How does a small helical protein hold on to a surface that is part grease and part charge? This site on a CMP/dCMP-type deaminase domain-containing protein from Chlorovirus mixes tryptophan, methionine and branched hydrocarbon side chains with polar and charged groups. A binder has to cover the former without leaving the latter stripped of water and short of partners.

The target sequence: MTRLDEAIESAIEQAKRSTGPFKHGCVVLSGKKIISEGHNHTRKQIGTFSVHAEMDALWKIYDSDLYEHKKAVIVRVNDSGKLANSRPCVICMAALQQHGVKTIVYSTPCGRLNMERI

The starting design, a 68-residue minibinder: DYYERRYRRELEELKREFERIQRRHPSRHALRSIRAIEQGLRQASAEELIDVFPQFIFFLRRIIRRLQ

Co-folded model of the target and the binder:
């Protein structure tokens, strides 16, 4: 069983894989299990668009779990190694909701975590 | 802006397709997709829409394929 602390650590590890100036990580949970994880990155074939961590994690959910409500942990790690604001944008929020995510945990500007039902 | 208007038109067209699917075979996935599009159209700034549009469209079309 995966605890929230393990999910946060995994999201931070994903954020650290980002090679850009903004390091975001996302982990998706079904029940207590991590079912996907992702980080932000730039894809040359899509031009100026970046891939957000939330979208990267959602791409990896192979079969939609219609009967399971999901949670997502989204973090940003700044250049100091500290947590920074990672609240999803409107479109990423809509995508999370489309995939059955009902609760998000995200990092705030003061380095704290906030929990929000969506 | 040309790209914002184009992307909003594409989202409206996809919403209508999900609405047609929902009328024929009601499903939670179609309903969630309609709500997600409405939220995007109502609340997203032009910058947000343009930034993540390709990924959002990809997810919407993936769900359409699953529902057909």
């Amino acid at each position: 069983m995966t605890r929230l602390d393990e999910a946060i650590e995994s999201a931070i590890e994903q954020a650290k894989r980002s090679t850009g100036p903004f390091k975001h990580g996302c982990v998706v949970l079904s029940g207590k299990k991590i079912i996907s994880e992702g980080h932000n990155h730039t894809r040359k074939q899509i031009g100026t668009f970046s891939v957000h961590a939330e979208m990267d994690a959602l791409w990896k959910i192979y079969d939609s779990d219609l009967y399971e409500h999901k949670k997502a942990v989204i973090v940003r790690v700044n250049d100091s190694g500290k947590l920074a604001n990672s609240r999803p944008c409107v479109i990423c929020m809509a995508a999370l909701q489309q995939h059955g995510v009902k609760t998000i945990v995200y990092s705030t500007p003061c380095g704290r975590l906030n929990m929000e039902r969506i | 802006d040309y790209y914002e208007r184009r992307y909003r038109r594409e989202l409206e067209e996809l919403k209508r397709e999900f609405e047609r699917i929902q009328r024929r075979h009601p499903s939670r996935h179609a309903l969630r997709s309609i709500r997600a599009i409405e939220q995007g159209l109502r609340q997203a700034s032009a910058e947000e829409l343009i930034d993540v549009f390709p990924q959002f469209i990809f997810f919407l079309r993936r769900i359409i394929r699953r529902l057909q």

The binder meets the target with its second and third helices. Each variant is compared with the parent sequence, meaning the best design up to that point. All structures and outcomes here come from computation rather than measurement.

The binder with F56H/F59L/R62E is predicted to be a weaker hit than the parent sequence. All three positions lie on helix 3. Phe56 rests on the target's Ile91, Ala94 and Ala95, Phe59 covers the neighboring hydrophobic patch, and Arg62 hydrogen-bonds to target His99 and the backbone of Leu58 and Trp59. The variant cannot be placed reliably on the target, and the blame cannot be divided among its substitutions.

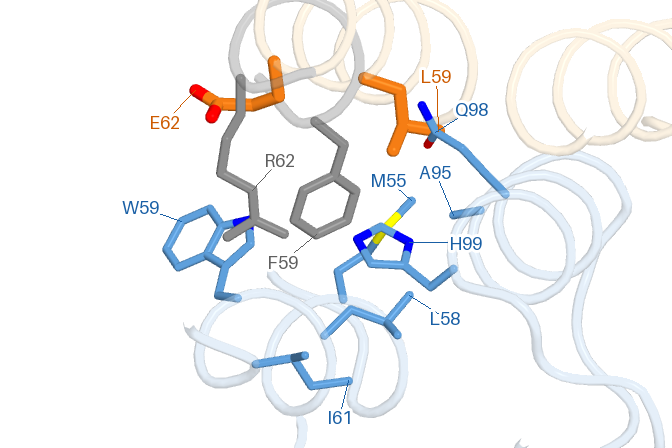
F59L and R62E overlaid on the parent's pose near target Leu58, Trp59 and His99, with old side chains gray, new ones orange and target residues blue. In every panel, a dashed line is a polar contact in that particular model; the discussion ignores those that don't recur across predictions.

Following F59L alone, predicted binding is reduced. The binder's Phe59 spans target Met55, Leu58, Trp59, Ala95 and His99, and with leucine there, no dependable binding arrangement emerges. In this background, the smaller side chain may offer too little surface to anchor the helix.

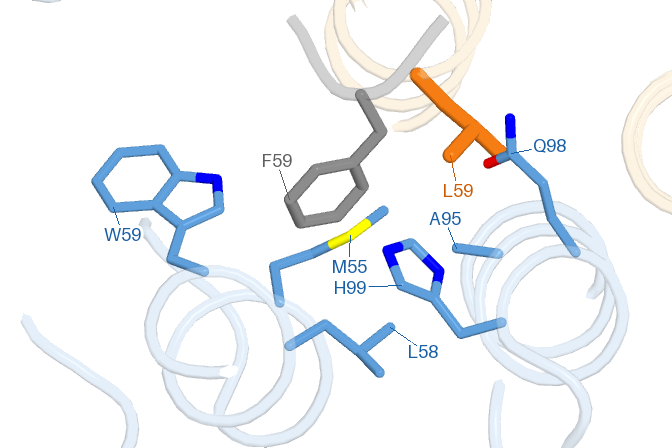
F59L overlaid on the parent's pose among target Met55, Leu58, Trp59, Ala95 and His99.

Computed binding by the S33E variant trails that of the parent sequence. Ser33, on binder helix 2, hydrogen-bonds to target Gln98. A longer, charged glutamate may fit that spot poorly, though the modelled complex is too uncertain to show it.

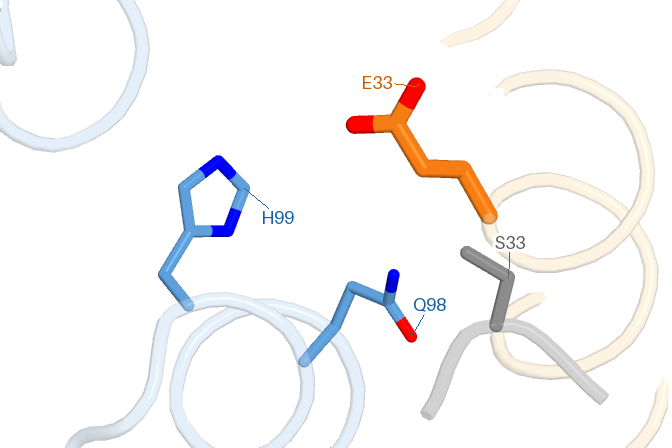
S33E beside target Gln98 and His99.

With H29R/F58E/F59L in place, the binder is predicted to outbind the parent sequence by a wide margin. On helix 2, His29 only grazes target Ser64 and Leu66, whereas Arg29 lies against Leu66 and forms a salt bridge with target Asp63. On helix 3, Glu58 keeps the old phenylalanine's contact with target Trp59 and adds a salt bridge to target Arg43. Leu59 retains the target's Leu58, Trp59 and His99 but gives up Met55 and Ala95. Since F59L alone is unfavorable, the new charge pairs plausibly drive the gain, though neither is tested separately. All three substitutions are carried forward.

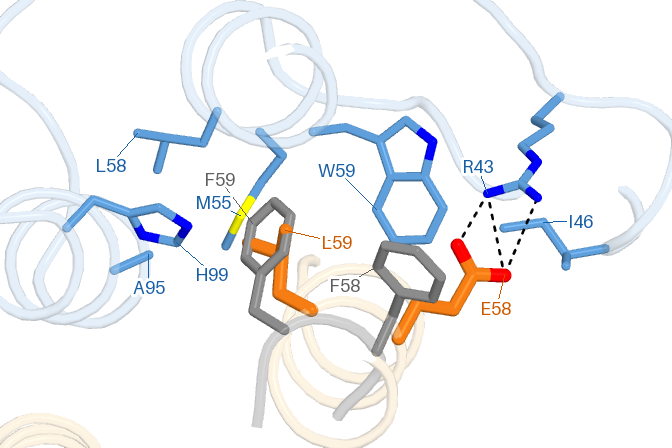
F58E and F59L with target Arg43, Leu58, Trp59 and His99.

Should the binder also carry G40V, its affinity is expected to rise sharply. Gly40 on helix 2 hardly reaches target Ile91. Valine settles against it, and the binder's Leu49 now joins in. Better burial of that isoleucine is a likely reason, perhaps helped by removing a flexible glycine from a helix. This variant becomes the parent sequence.

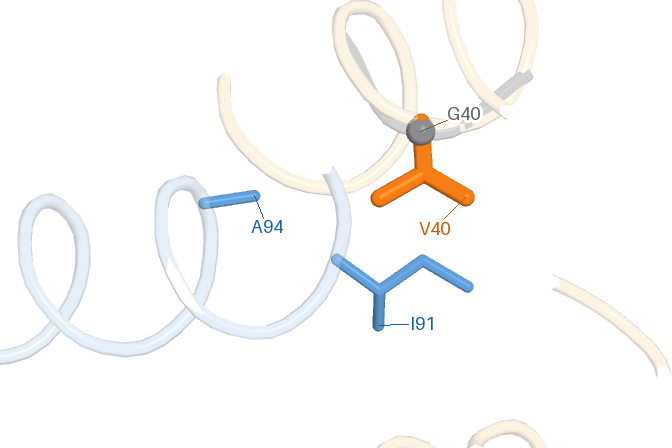
G40V next to target Ile91 and Ala94.

As a result of R66K, predicted affinity is neither noticeably gained nor lost. Arg66, near the end of helix 3, skims target Ile61 and Asp63, while lysine makes a salt bridge with Asp63. However, binder Pro54 leaves target Phe49, and binder Arg32 sits near the like-charged target Lys102. These effects may cancel, and Arg66 stays.

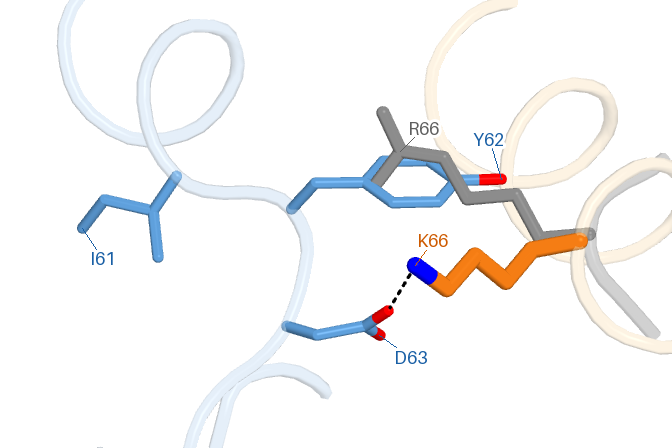
R66K near target Ile61, Tyr62 and Asp63.

The binder with Q55I is modelled as a far weaker hit than the parent sequence. Gln55 on helix 3 hydrogen-bonds to the target backbone at Ser50 and His52 while touching Val51 and Met55. Isoleucine keeps only the Met55 contact. Its side chain cannot form hydrogen bonds, which probably leaves that stretch of backbone without a partner.

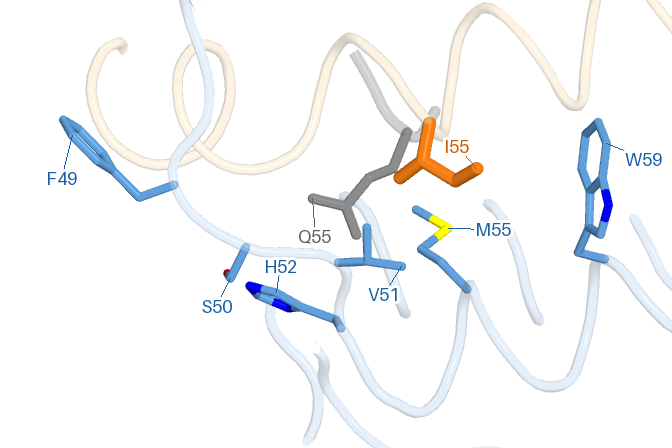
Q55I facing target Ser50, Val51, His52 and Met55.

Following L49Y/Q55F/R62Y, computed binding is greatly reduced. Bulky aromatics replace three helix 3 residues: the leucine against target Ile91, and the glutamine and arginine that bond to the target's backbone. No trustworthy pose results, so crowding and lost hydrogen bonds remain only possible explanations.

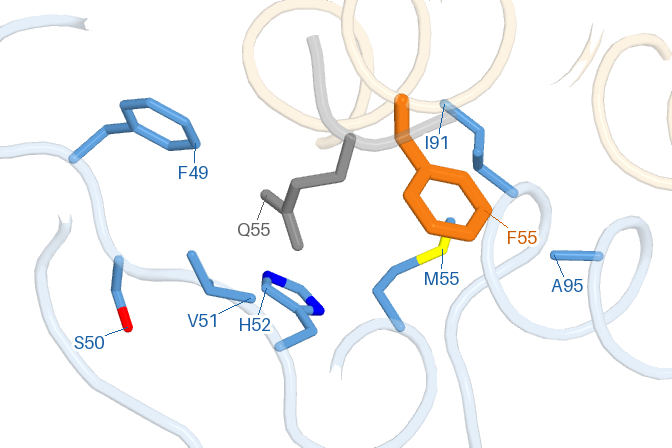
Q55F overlaid on the parent's pose near target Ser50, Val51, His52 and Met55.

Predicted binding by the V52Y variant falls far behind that of the parent sequence. Val52 on helix 3 nestles among target His52, Met55 and Ile91. Tyrosine trades Met55 for Cys89 and hydrogen-bonds to the histidine, but binder Asp51 loses its own bond to that residue and binder Leu49 comes off Ile91. The large ring seems to make its contacts at its neighbors' expense.

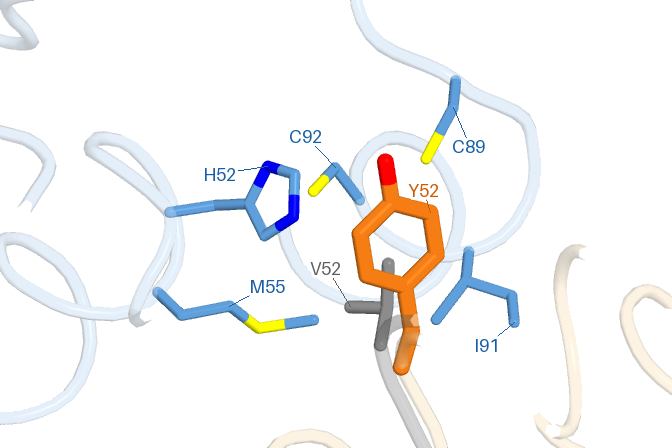
V52Y among target His52, Met55, Cys89 and Ile91.

With R62L in place, the binder is expected to underperform the parent sequence badly. Leucine finds contacts with target Leu58, Trp59 and His99, but cannot reproduce arginine's hydrogen bonds to the backbone there. The pose shifts, taking binder Arg32 and Ala36 off target Gln98. Hydrogen bonds are directional, so Arg62 may help to align the whole interface.

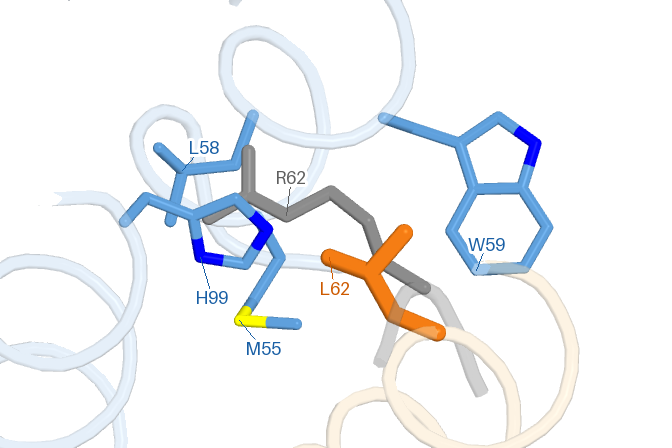
R62L near target Leu58, Trp59 and His99, with the parent overlaid on the variant's pose.

Should the binder carry A36N/A44N/P54M, its predicted affinity falls steeply. On helix 2, Asn36 stays against target Ala94 and bonds to its backbone, but nearby binder Gln39 loses both Ala94 and Gln97. In the binder's loop, Asn44 gives up alanine's contact with target Ile91, while Met54 touches target Phe49 as proline does. The asparagines may suit these close quarters poorly, though no substitution is isolated.

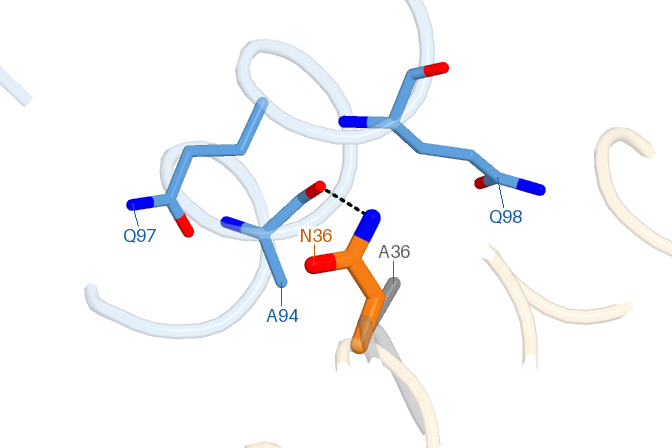
A36N beside target Ala94, Gln97 and Gln98.

As a result of R29K/Q39T/R62L, a great deal of predicted affinity is lost. The binder's Lys29 contacts target Gln98 in place of arginine's salt bridge with Asp63, and the shorter Thr39 lets go of target Ala94 and Gln97. Leu62 again lacks the backbone bonds, and the pose again moves. R62L is very costly alone, so the other two are hard to judge.

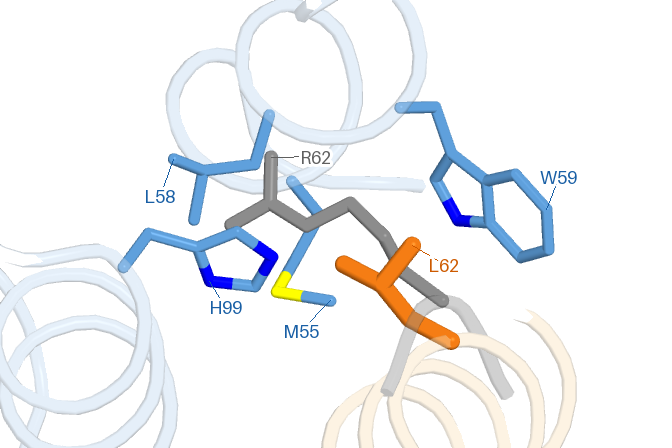
R62L among target Met55, Leu58, Trp59 and His99, with the parent overlaid on the variant's pose.

The binder with E48K is predicted to be a much weaker hit than the parent sequence. Glu48, early in helix 3, lies against target Cys89 and Val90, while lysine lies against Cys89 and Ile91. That small rearrangement does not explain so large a drop, although the charge reversal may matter.

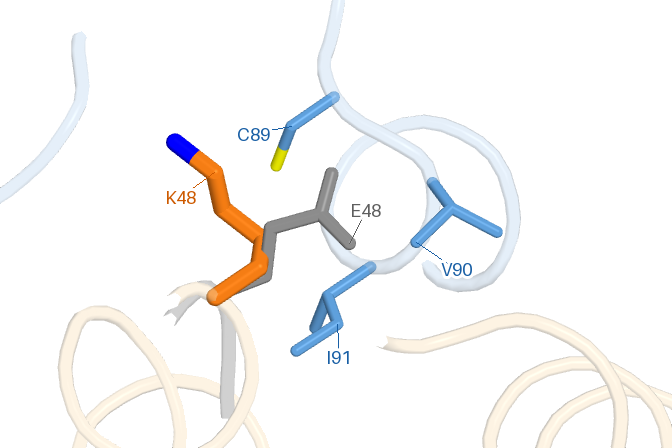
E48K next to target Cys89, Val90 and Ile91.

Following R32Q/Q55I/L59F, modelled binding is sharply reduced. The restored Phe59 regains target Met55 and Ala95. Meanwhile, Gln32 lacks arginine's hydrogen bond to the backbone of target Gln98, Ile55 drops those to target Ser50 and His52, and binder Arg62 loses its bond to target Leu58. Broader hydrophobic contact apparently cannot make up for these polar losses.

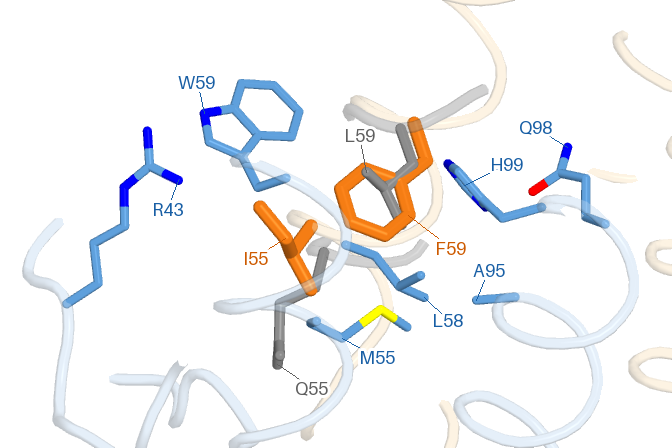
L59F and Q55I with target Met55, Leu58, Trp59, Ala95 and His99.

Computed binding by the E58Y variant trails that of the parent sequence. In the current parent's model, binder Glu58 only brushes target Trp59. Tyrosine makes fuller contact, while binder Pro54 parts from target Phe49. Removing a negative charge that can pair with target Arg43 may contribute, though that salt bridge is absent from this parent's model.

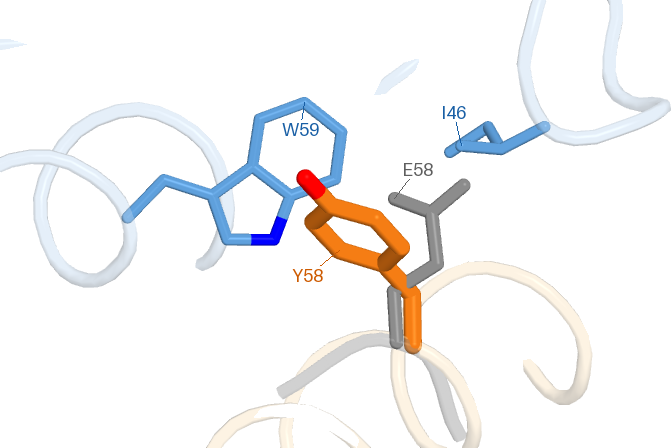
E58Y near target Ile46 and Trp59.

With D51L in place, the binder is predicted to underperform the parent sequence. Asp51 on helix 3 hydrogen-bonds to target His52, whereas leucine merely grazes target Thr48. The binder's Val52 also loses touch with the histidine, suggesting that a polar partner helps keep this target loop engaged.

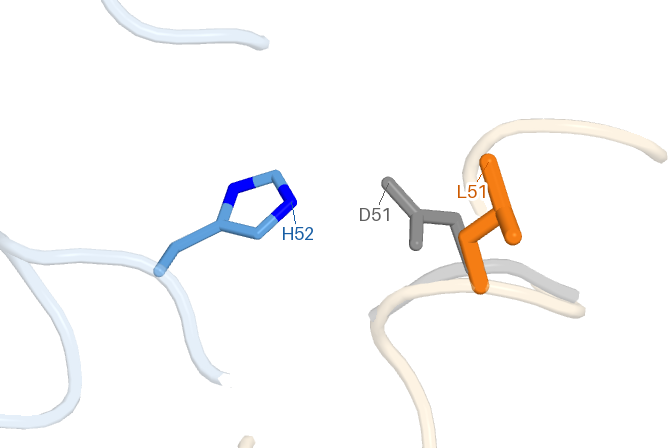
D51L beside target His52.

Should the binder carry A36G, its affinity is expected to fall. The methyl group of Ala36 sits against target Ala94 and Gln98, which glycine scarcely reaches. Binder Gln39 also loses its hold on target Ala94 and Gln97. Alanine probably both fills a narrow gap and steadies helix 2.

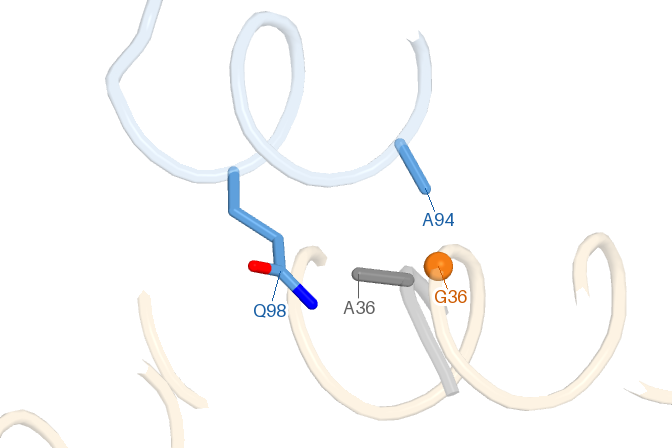
A36G facing target Ala94 and Gln98.

As a result of I63E, predicted affinity is gained. Direct contacts do not explain it: Ile63 on helix 3 only skims target Gln98, and glutamate does little more with Gln98 and Leu66. Elsewhere, binder Arg29, Arg32 and Glu58 pick up contacts with target Tyr67, Gly100 and Trp59, respectively, while binder Ala36 loses Gln98. The benefit may therefore be indirect. I63E joins the parent sequence.

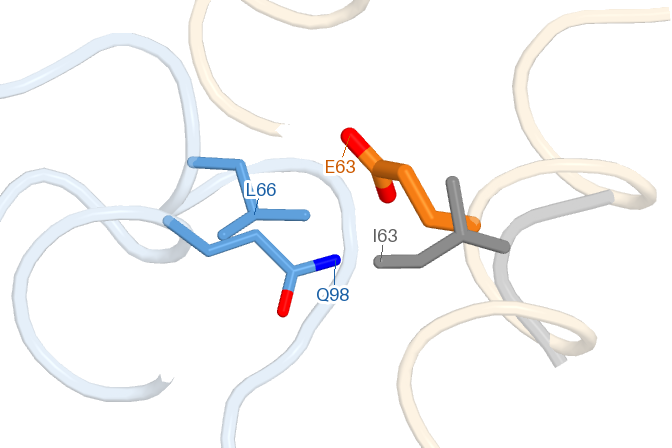
I63E near target Leu66 and Gln98.

The binder with F56Y/L59M/R66L is modelled as a far weaker hit than the parent sequence. Tyr56 keeps phenylalanine's contacts and adds a hydrogen bond to target Gln98, while Met59 exchanges target Trp59 for Met55. In this parent, Arg66 bonds to the backbone of target Ile61 and touches Asp63 and Leu66, but leucine makes no lasting contact. Binder Arg29 and Arg32 also lose hydrogen bonds to target Tyr67 and Leu66. This polar edge appears to loosen, though no single substitution can be blamed.

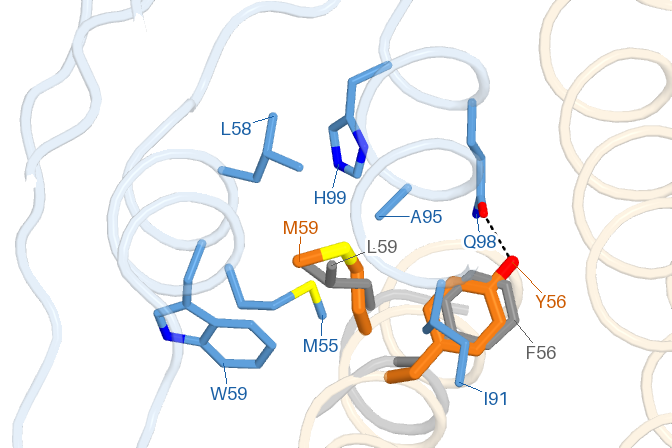
L59M and F56Y among target Met55, Trp59, Ile91, Ala95 and Gln98.

The best design overall carries H29R/G40V/F58E/F59L/I63E. It is predicted to bind far better than the start, and its interface is modelled with confidence.

Its sequence: DYYERRYRRELEELKREFERIQRRHPSRRALRSIRAIEQVLRQASAEELIDVFPQFIELLRREIRRLQ

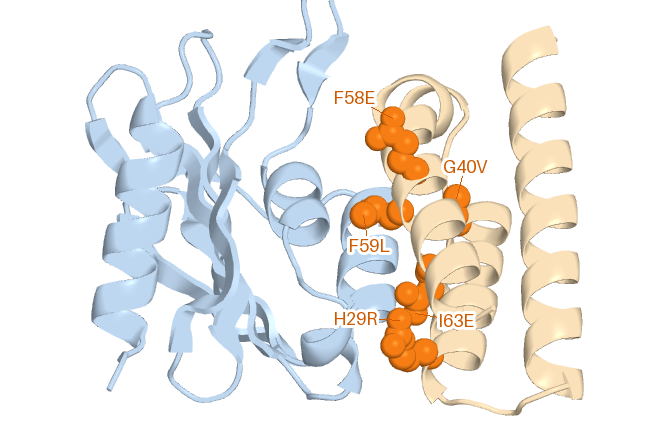
The whole final complex, with the target pale blue, the binder pale orange and the side chains that differ from the start as orange spheres.

For this target, the predictions favor a closely fitted hydrophobic center. The binder's Val40, Ala44, Leu49, Val52 and Phe56 gather around target Ile91, with the small Ala36 against target Ala94. Binder position 59 supplies a hydrophobic side chain near target Trp59, although leucine is favored there only in company with Arg29 and Glu58.

Around that center, they favor polar side chains with specific partners. Binder Gln55 and Arg62 bond to the target's backbone, as do Arg32 and Arg66, and Asp51 pairs with target His52. Arg29 and Glu58 complement the charges of target Asp63 and Arg43. Glutamate is also preferred at binder positions 48 and 63, for less evident reasons. The predictions argue against glycine at binder position 36 or 40, glutamate at 33, lysine at 48, tyrosine at 52 or 58, and especially against trading the backbone hydrogen bonds of Gln55 or Arg62 for hydrophobic contact.